The surface this binder covers is a mostly helical face of a bacterial HEAT repeat domain-containing protein, where hydrophobic side chains lie among charged ones. The binder is a 63-residue minibinder.

Target sequence: MLKMLTNYMEDGFLENIIDMFKQDKSLYPLIGDMLGDERGRVRLGTVALVEHMRTIDPDAVLTAIPGVAKLLKNPNVAIRGDAAYLLGLIDHKDALPFLSAASKDENELVRKIVKESIIQIENSS

Starting binder: MDLLRLIKLLFGAGPFDMIKFLDENPDITPDELEEAVEEAGDEMDIPEEEVEEEERIIRRFRR

Backbone model:
Amino acid sequence: MLKMLTNYMEDGFLENIIDMFKQDKSLYPLIGDMLGDERGRVRLGTVALVEHMRTIDPDAVLTAIPGVAKLLKNPNVAIRGDAAYLLGLIDHKDALPFLSAASKDENELVRKIVKESIIQIENSS
Amino acid sequence: MDLLRLIKLLFGAGPFDMIKFLDENPDITPDELEEAVEEAGDEMDIPEEEVEEEERIIRRFRR
């Protein structure tokens, strides 16, 4: 399933993936695994998926938080940054403990994205 | 300043790399970005539709 989703995402089949997520909420925990893909286009599409699904089923999107948060410790700086960005986009207080734990990332831009995501979530509360 | 080379690297890139590019080039105007993306797409022989989509994606991260 994961390999199919990430290959579809790279091939530009975002609309098909959106329809799958509308029909099967058990897919939402896979969002973290999809965001961990080394292909930038896959990560970009995963962010777009969450942005769309947040407007349709915001409660289901919350189930993605633990999997995305695990990526805040990924050795790839771009994946850490994308995880911090996506947690801010999800815009829910459940992400705050994970973002706070990542506030001292070695990378300056990751630290900036973490801070901006925390501010975004706090301003929505 | 090697703007064209940097823009070519953004094709296929993820959000972090786009944010990084915009943070490192805060003075780039929308018109300059559009022109550079179009030139990069032409040099890479990328279909115009995909070049236009790439530009829209990059602008999304300009905040």
């Amino acid at each position: 399933m994961l390999k199919m989703l990430t290959n579809y995402m790279e091939d530009g089949f975002l609309e098909n993936i959106i329809d799958m997520f509308k029909q099967d909420k058990s897919l939402y925990p896979l969002i973290g695994d999809m965001l961990g893909d080394e292909r930038g286009r896959v990560r970009l599409g995963t962010v777009a998926l969450v942005e769309h699904m947040r407007t349709i089923d915001p409660d289901a999107v919350l189930t993605a938080i633990p999997g995305v948060a695990k990526l805040l410790k990924n050795p790839n700086v771009a994946i850490r940054g994308d995880a911090a960005y996506l947690l801010g986009l999800i815009d829910h207080k459940d992400a705050l403990p994970f973002l706070s734990a990542a506030s001292k990332d070695e990378n300056e831009l990751v630290r900036k994205i973490v801070k901006e995501s925390i501010i975004q979530i706090e301003n929505s509360s | 300043m090697d703007l064209l080379r940097l823009i070519k690297l953004l094709f296929g890139a993820g959000p972090f790399d786009m944010i990084k590019f915009l943070d490192e080039n805060p003075d780039i105007t929308p018109d300059e970005l559009e022109e550079a993306v179009e030139e990069a797409g032409d040099e890479m022989d990328i279909p115009e539709e995909e070049v236009e989509e790439e530009e829209r994606i990059i602008r999304r991260f300009r905040r």

Every structure and outcome here is computed, and nothing has been measured. At the start, the binder touches the target mainly through its second and fourth helices. Each design makes one or two swaps in the parent sequence, meaning the best binder so far, and is compared with it.

Does arginine in place of the binder's Ile19 loosen the predicted hold on the target?

Result: Yes, the modelled hold is reduced. Ile19, in the second helix, packs against the target's Tyr85, Leu109 and Ile113. Arginine keeps only Leu109, forming a salt bridge with the target's Glu116 but approaching the like-charged Lys112. The bridge probably cannot repay the lost hydrophobic packing.

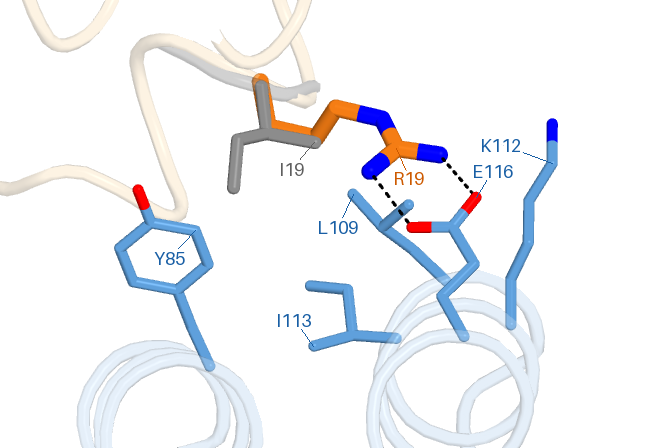
Arginine in place of Ile19 near the target's Tyr85, Leu109, Lys112, Ile113 and Glu116, with the old side chain gray, the new orange and target residues blue. These views use one predicted model apiece and draw its polar contacts as dashes; only those that persist from model to model count as bonds in the text.

Are leucine in place of Phe16 and serine in place of Ile19 together beneficial, detrimental or neutral?

Result: Strongly detrimental, by prediction. Phe16, also in the second helix, nestles among the target's Val77, Ala78, Gly81, Leu109, Val110 and Ile113. After the swaps, the binder cannot be placed reliably. Shrinking both side chains probably underfills this hydrophobic patch, though their shares cannot be separated.

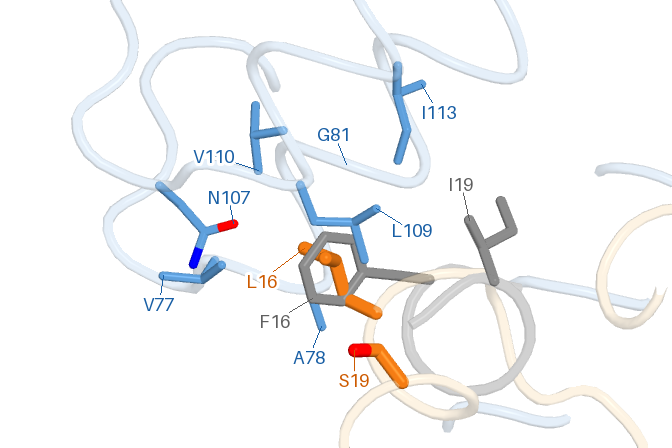
Leucine for Phe16 and serine for Ile19, with the target's Val77, Leu109 and Ile113.

Do phenylalanine in place of Asp23 and methionine in place of Ile57 do anything to binding?

Result: Yes, they greatly weaken predicted binding. The binder docks differently. Position 23, in the second helix, abandons a salt bridge with the target's Lys112 for distant residues including Met9, Leu14, Arg41 and Leu44. Position 57, in the fourth, moves from the target's Leu44 to Tyr85. The new ring may favor a competing arrangement, but neither swap is tested alone.

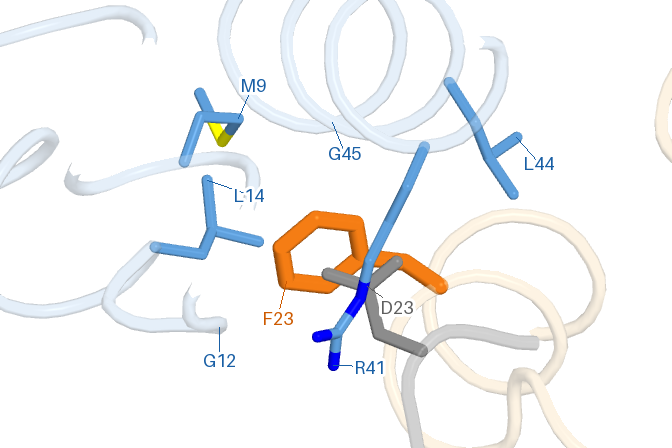
Phenylalanine for Asp23 by the target's Met9, Leu14, Arg41 and Leu44, with the old binder overlaid on the new pose.

Does valine in place of Glu53 reduce how well the binder holds on?

Result: No, the predicted hold becomes much firmer. Glu53, in the fourth helix, has no stable partner, whereas valine packs against the target's Leu44, Val47 and Ala48. A small nonpolar side chain plausibly suits this patch better than a charge that is costly to bury. The binder shifts, bringing its Pro47 onto the target's Gly12 and Leu14 and breaking its Glu54 salt bridge with Arg41. This design becomes the parent sequence.

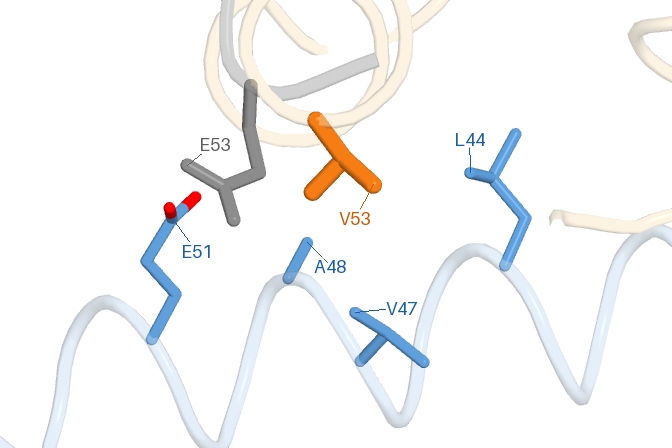
Valine for Glu53 by the target's Leu44, Val47 and Ala48, with the old binder overlaid on the new pose.

Which label fits phenylalanine in place of Ile46 plus histidine in place of Glu49: beneficial, detrimental or neutral?

Result: Detrimental, as modelled. Loop residue Ile46 only grazes the target's Arg41, while phenylalanine packs on Arg41 and Leu44. In the fourth helix, position 49 trades the target's Leu14, Ile18 and nearby Glu15 for His52. Added packing and relief from a like charge bring no net gain, and either swap could be responsible.

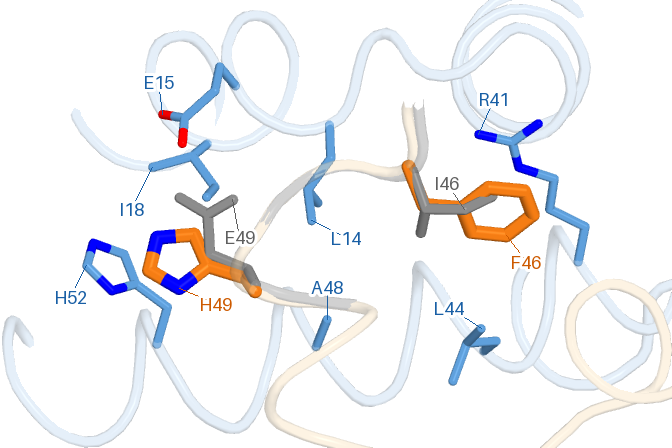
Phenylalanine for Ile46 and histidine for Glu49, with the target's Leu14, Arg41, Leu44 and His52.

Does proline in place of Ala13 affect binding at all?

Result: Yes, it weakens predicted binding. Both loop residues merely brush the target's Gly40, with proline also grazing Leu44. The binder's Glu49 and Glu50 lose packing on the target's Ile18 and Leu14, respectively. Proline may constrain the loop awkwardly, but the local contacts explain little.

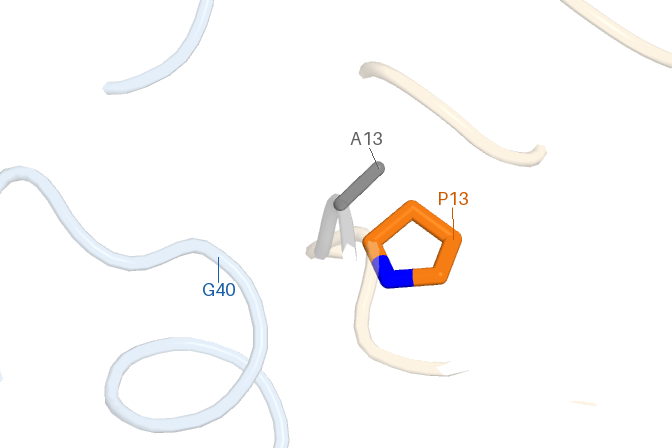
Proline for Ala13 beside the target's Gly40.

Does valine in place of Ile57 loosen the hold?

Result: Yes, the computed hold is reduced. Both side chains rest on the target's Tyr85, but the binder's Pro15 leaves Asp82 and its Asp23 loses the bridge to Lys112, despite gains elsewhere. The shorter valine may support the interface less well.

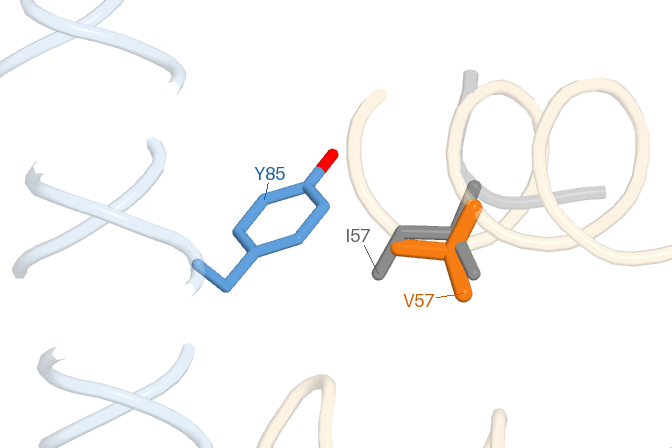
Valine for Ile57 beside the target's Tyr85.

Is tyrosine in place of Phe16 beneficial, detrimental or neutral?

Result: Neutral, by prediction. The ring stays against the target's Val77, Ala78, Gly81 and Leu109, exchanging Ile113 for Val110, and the backbone hydrogen bond to Asp82 survives. The pocket apparently accommodates an extra hydroxyl. Phenylalanine stays.

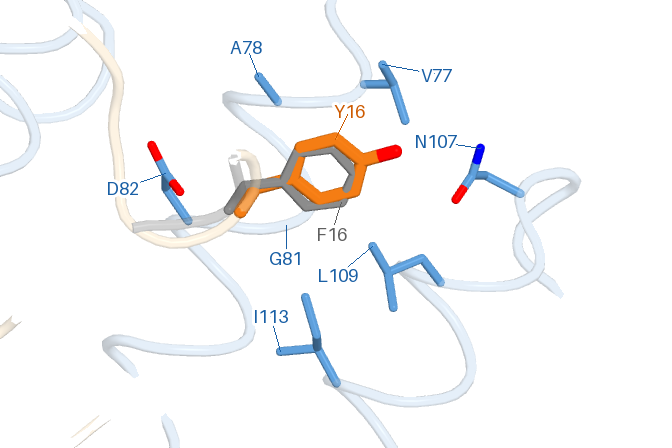
Tyrosine for Phe16 among the target's Val77, Ala78, Gly81, Asp82 and Leu109.

Does lysine in place of Arg60 do anything to binding?

Result: Not really, it is predicted to be neutral. Arg60, in the fourth helix, hydrogen-bonds to the backbone of the target's Glu116, while lysine just skims Tyr85 and Gln120. That bond seems dispensable. The parent sequence stands.

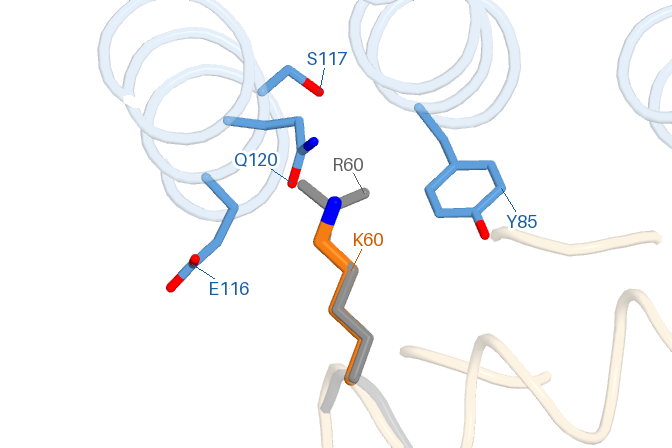
Lysine for Arg60 near the target's Tyr85, Glu116 and Gln120.

Does arginine in place of Lys20 reduce the hold?

Result: No, the modelled hold is essentially unaffected. At this second-helix position, both residues lean on the target's Leu109, presumably through the hydrocarbon stretch they share. Lysine is retained.

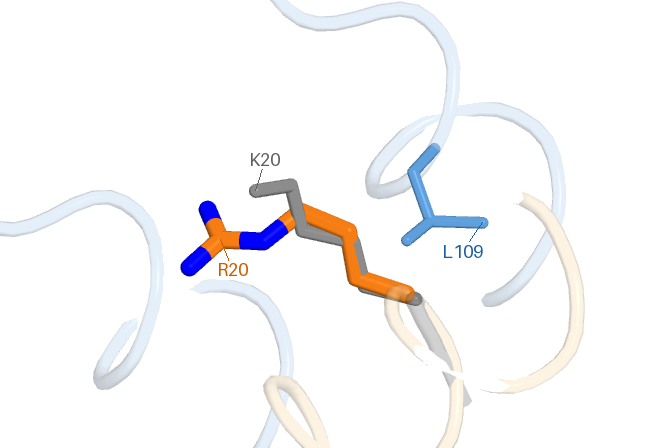
Arginine for Lys20 beside the target's Leu109.

How would you label tyrosine in place of Phe16 together with leucine in place of Phe61?

Result: Neutral, as computed. Tyrosine again fills the pocket. Near the binder's C-terminus, leucine gives up the contact Phe61 makes with the target's Tyr85, while the binder's Ile19 regains that ring and may compensate. Neither swap is kept.

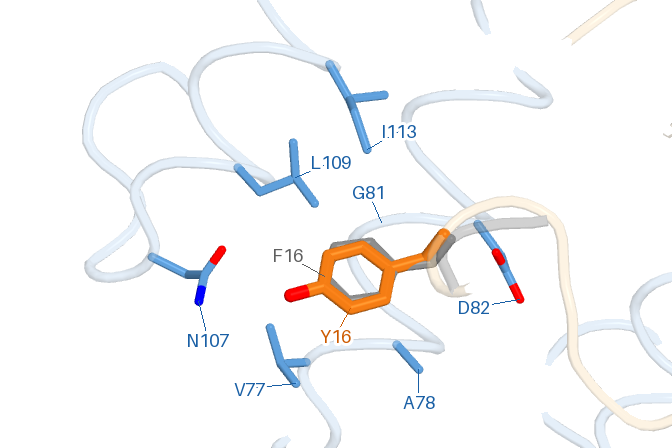
Tyrosine for Phe16 among the target's Val77, Ala78, Gly81 and Leu109.

Do histidine in place of Pro47 and isoleucine in place of Arg60 change binding?

Result: Not really, the prediction is neutral. In the loop, histidine keeps the target's Leu14 but loses Gly12. Isoleucine cannot make the side-chain hydrogen bond to the target's Glu116, again suggesting that it matters little. The parent sequence is unchanged.

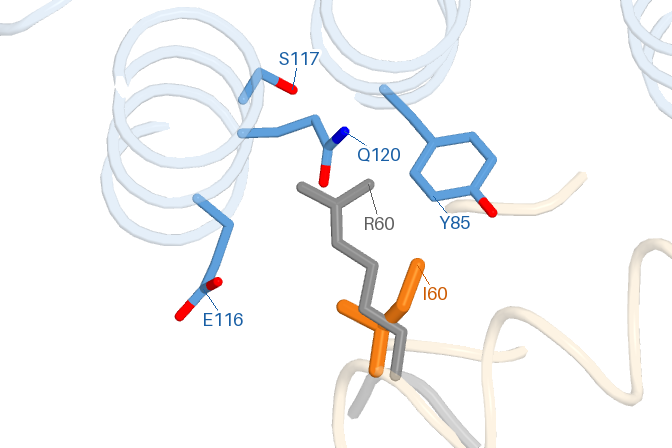
Isoleucine for Arg60 near the target's Tyr85 and Glu116.

Do threonine in place of Gly12 and lysine in place of Glu48 loosen the hold?

Result: No, the predicted hold becomes firmer. The binder's Gly12, in the first helix, only brushes the target's Gly40 and Arg41, while threonine restores the starting binder's backbone-to-backbone hydrogen bond with Arg41. Position 48, in the fourth helix, has no lasting contact either way. Threonine may steady the backbone and lysine may ease repulsion within an acidic helix, but neither is isolated. Both swaps enter the parent sequence.

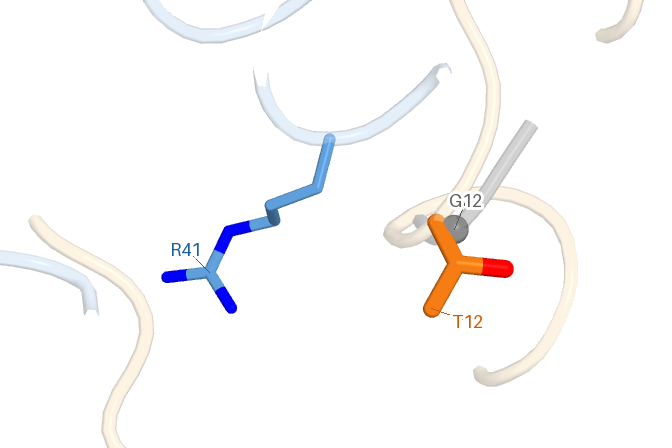
Threonine for Gly12 beside the target's Arg41.

Is glutamate in place of Val53 beneficial, detrimental or neutral?

Result: Strongly detrimental, as modelled. Packing on the target's Leu44, Val47 and Ala48 vanishes and the binder shifts. Its Thr12 loses the bond to Arg41 and its Ile19 leaves Ile113, although its Leu10 and Phe11 gain backbone bonds to Arg41. This reversal supports a preference for nonpolar packing here, and valine stays.

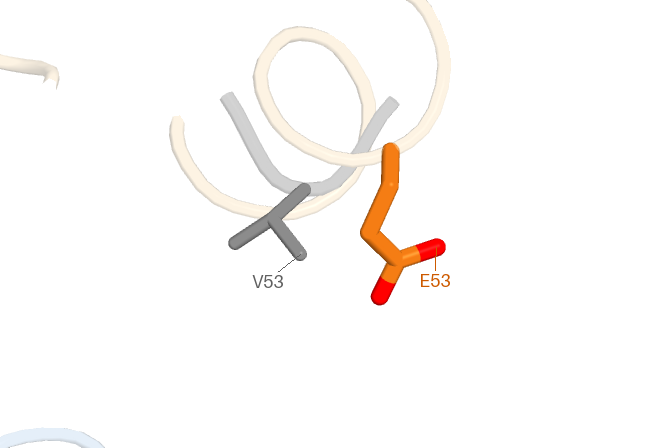
Glutamate for Val53, with the old binder overlaid on the new pose and no target residue close enough to draw.

Do arginine in place of Leu9 and tyrosine in place of Phe11 affect binding?

Result: Not really, they are predicted to be neutral. In the first helix, position 9 never settles against the target, and either ring at 11 only grazes its Arg41 and Leu44. There is probably little to gain or lose, and neither swap carries forward.

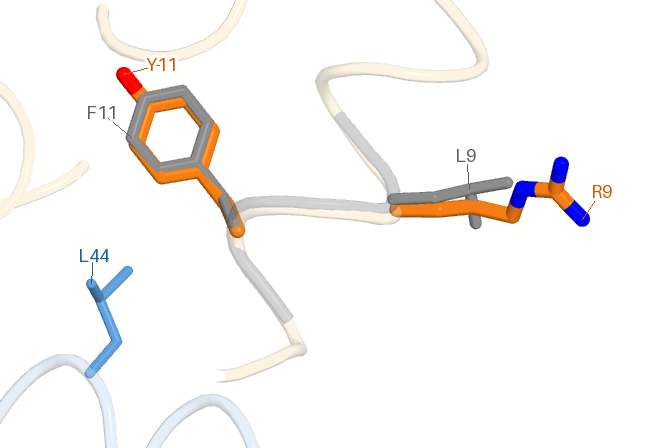
Arginine for Leu9 and tyrosine for Phe11, with the target's Leu44.

Do leucine in place of Glu49 and glutamine in place of Arg62 reduce the hold?

Result: No, the computed hold is about the same. Leucine keeps the target's Leu14, exchanges Ile18 for His52 and removes the like charge near Glu15, suggesting that this repulsion costs little. Position 62, in the tail, has no steady partner before or after. The parent sequence stands.

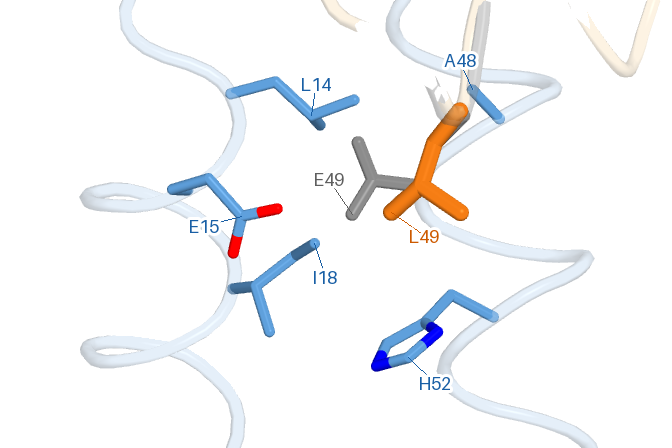
Leucine for Glu49 near the target's Leu14, Glu15, Ile18 and His52.

Which label fits tyrosine in place of Pro47 plus glutamine in place of Phe61?

Result: Detrimental, by prediction. Tyrosine leaves the target's Gly12 to lie along Phe13, Leu14 and Glu15. Glutamine loses the packing of Phe61 on the target's Tyr85 and Glu116, and the binder's Glu49 and Glu50 slip off Leu14 and Leu44. Lost packing may be the cause, but both positions tolerate other swaps, so the blame is uncertain.

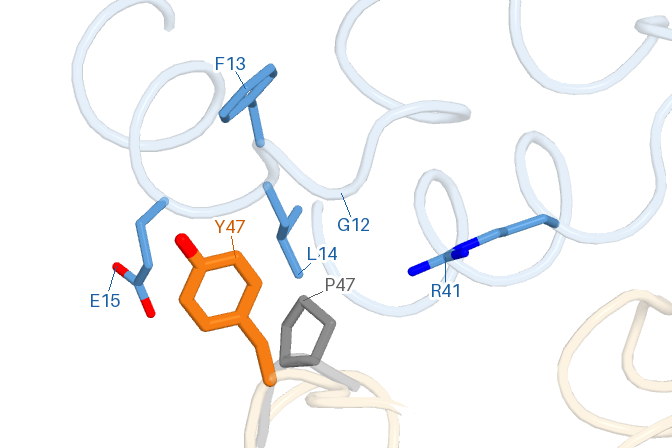
Tyrosine for Pro47 beside the target's Gly12, Phe13, Leu14 and Glu15.

The best design overall carries threonine in place of Gly12, lysine in place of Glu48 and valine in place of Glu53. It is predicted to bind far better than the start, with a confidently modelled interface.

Final binder: MDLLRLIKLLFTAGPFDMIKFLDENPDITPDELEEAVEEAGDEMDIPKEEVEVEERIIRRFRR

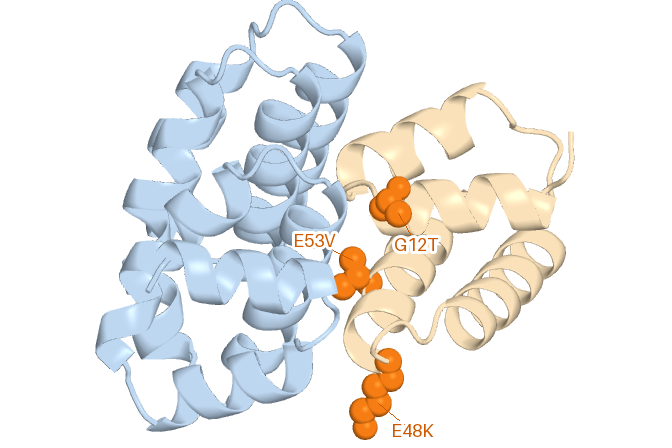
The final complex, with the target pale blue, the binder pale orange and side chains that differ from the start as orange spheres.

The predictions favor a binder that covers two hydrophobic patches on this target. One takes an aromatic ring at binder position 16, against the target's Val77, Ala78, Gly81 and Leu109, with isoleucine at 19 covering Leu109 and Ile113. The other, the target's Leu44, Val47 and Ala48, wants a nonpolar side chain such as valine at 53.

Around them, the models favor isoleucine at 57 on the target's Tyr85 and the pairing of Thr12 with Lys48. Salt bridges from the binder's Asp23, Glu50 and Arg56 to the target's Lys112, Arg41 and Glu51 complete the modelled interface, while binder positions 9, 11, 20, 60 and 62 tolerate the swaps tried. The predictions argue against glutamate at 53, arginine at 19, proline at 13, valine at 57, and shrinking 16 and 19 together.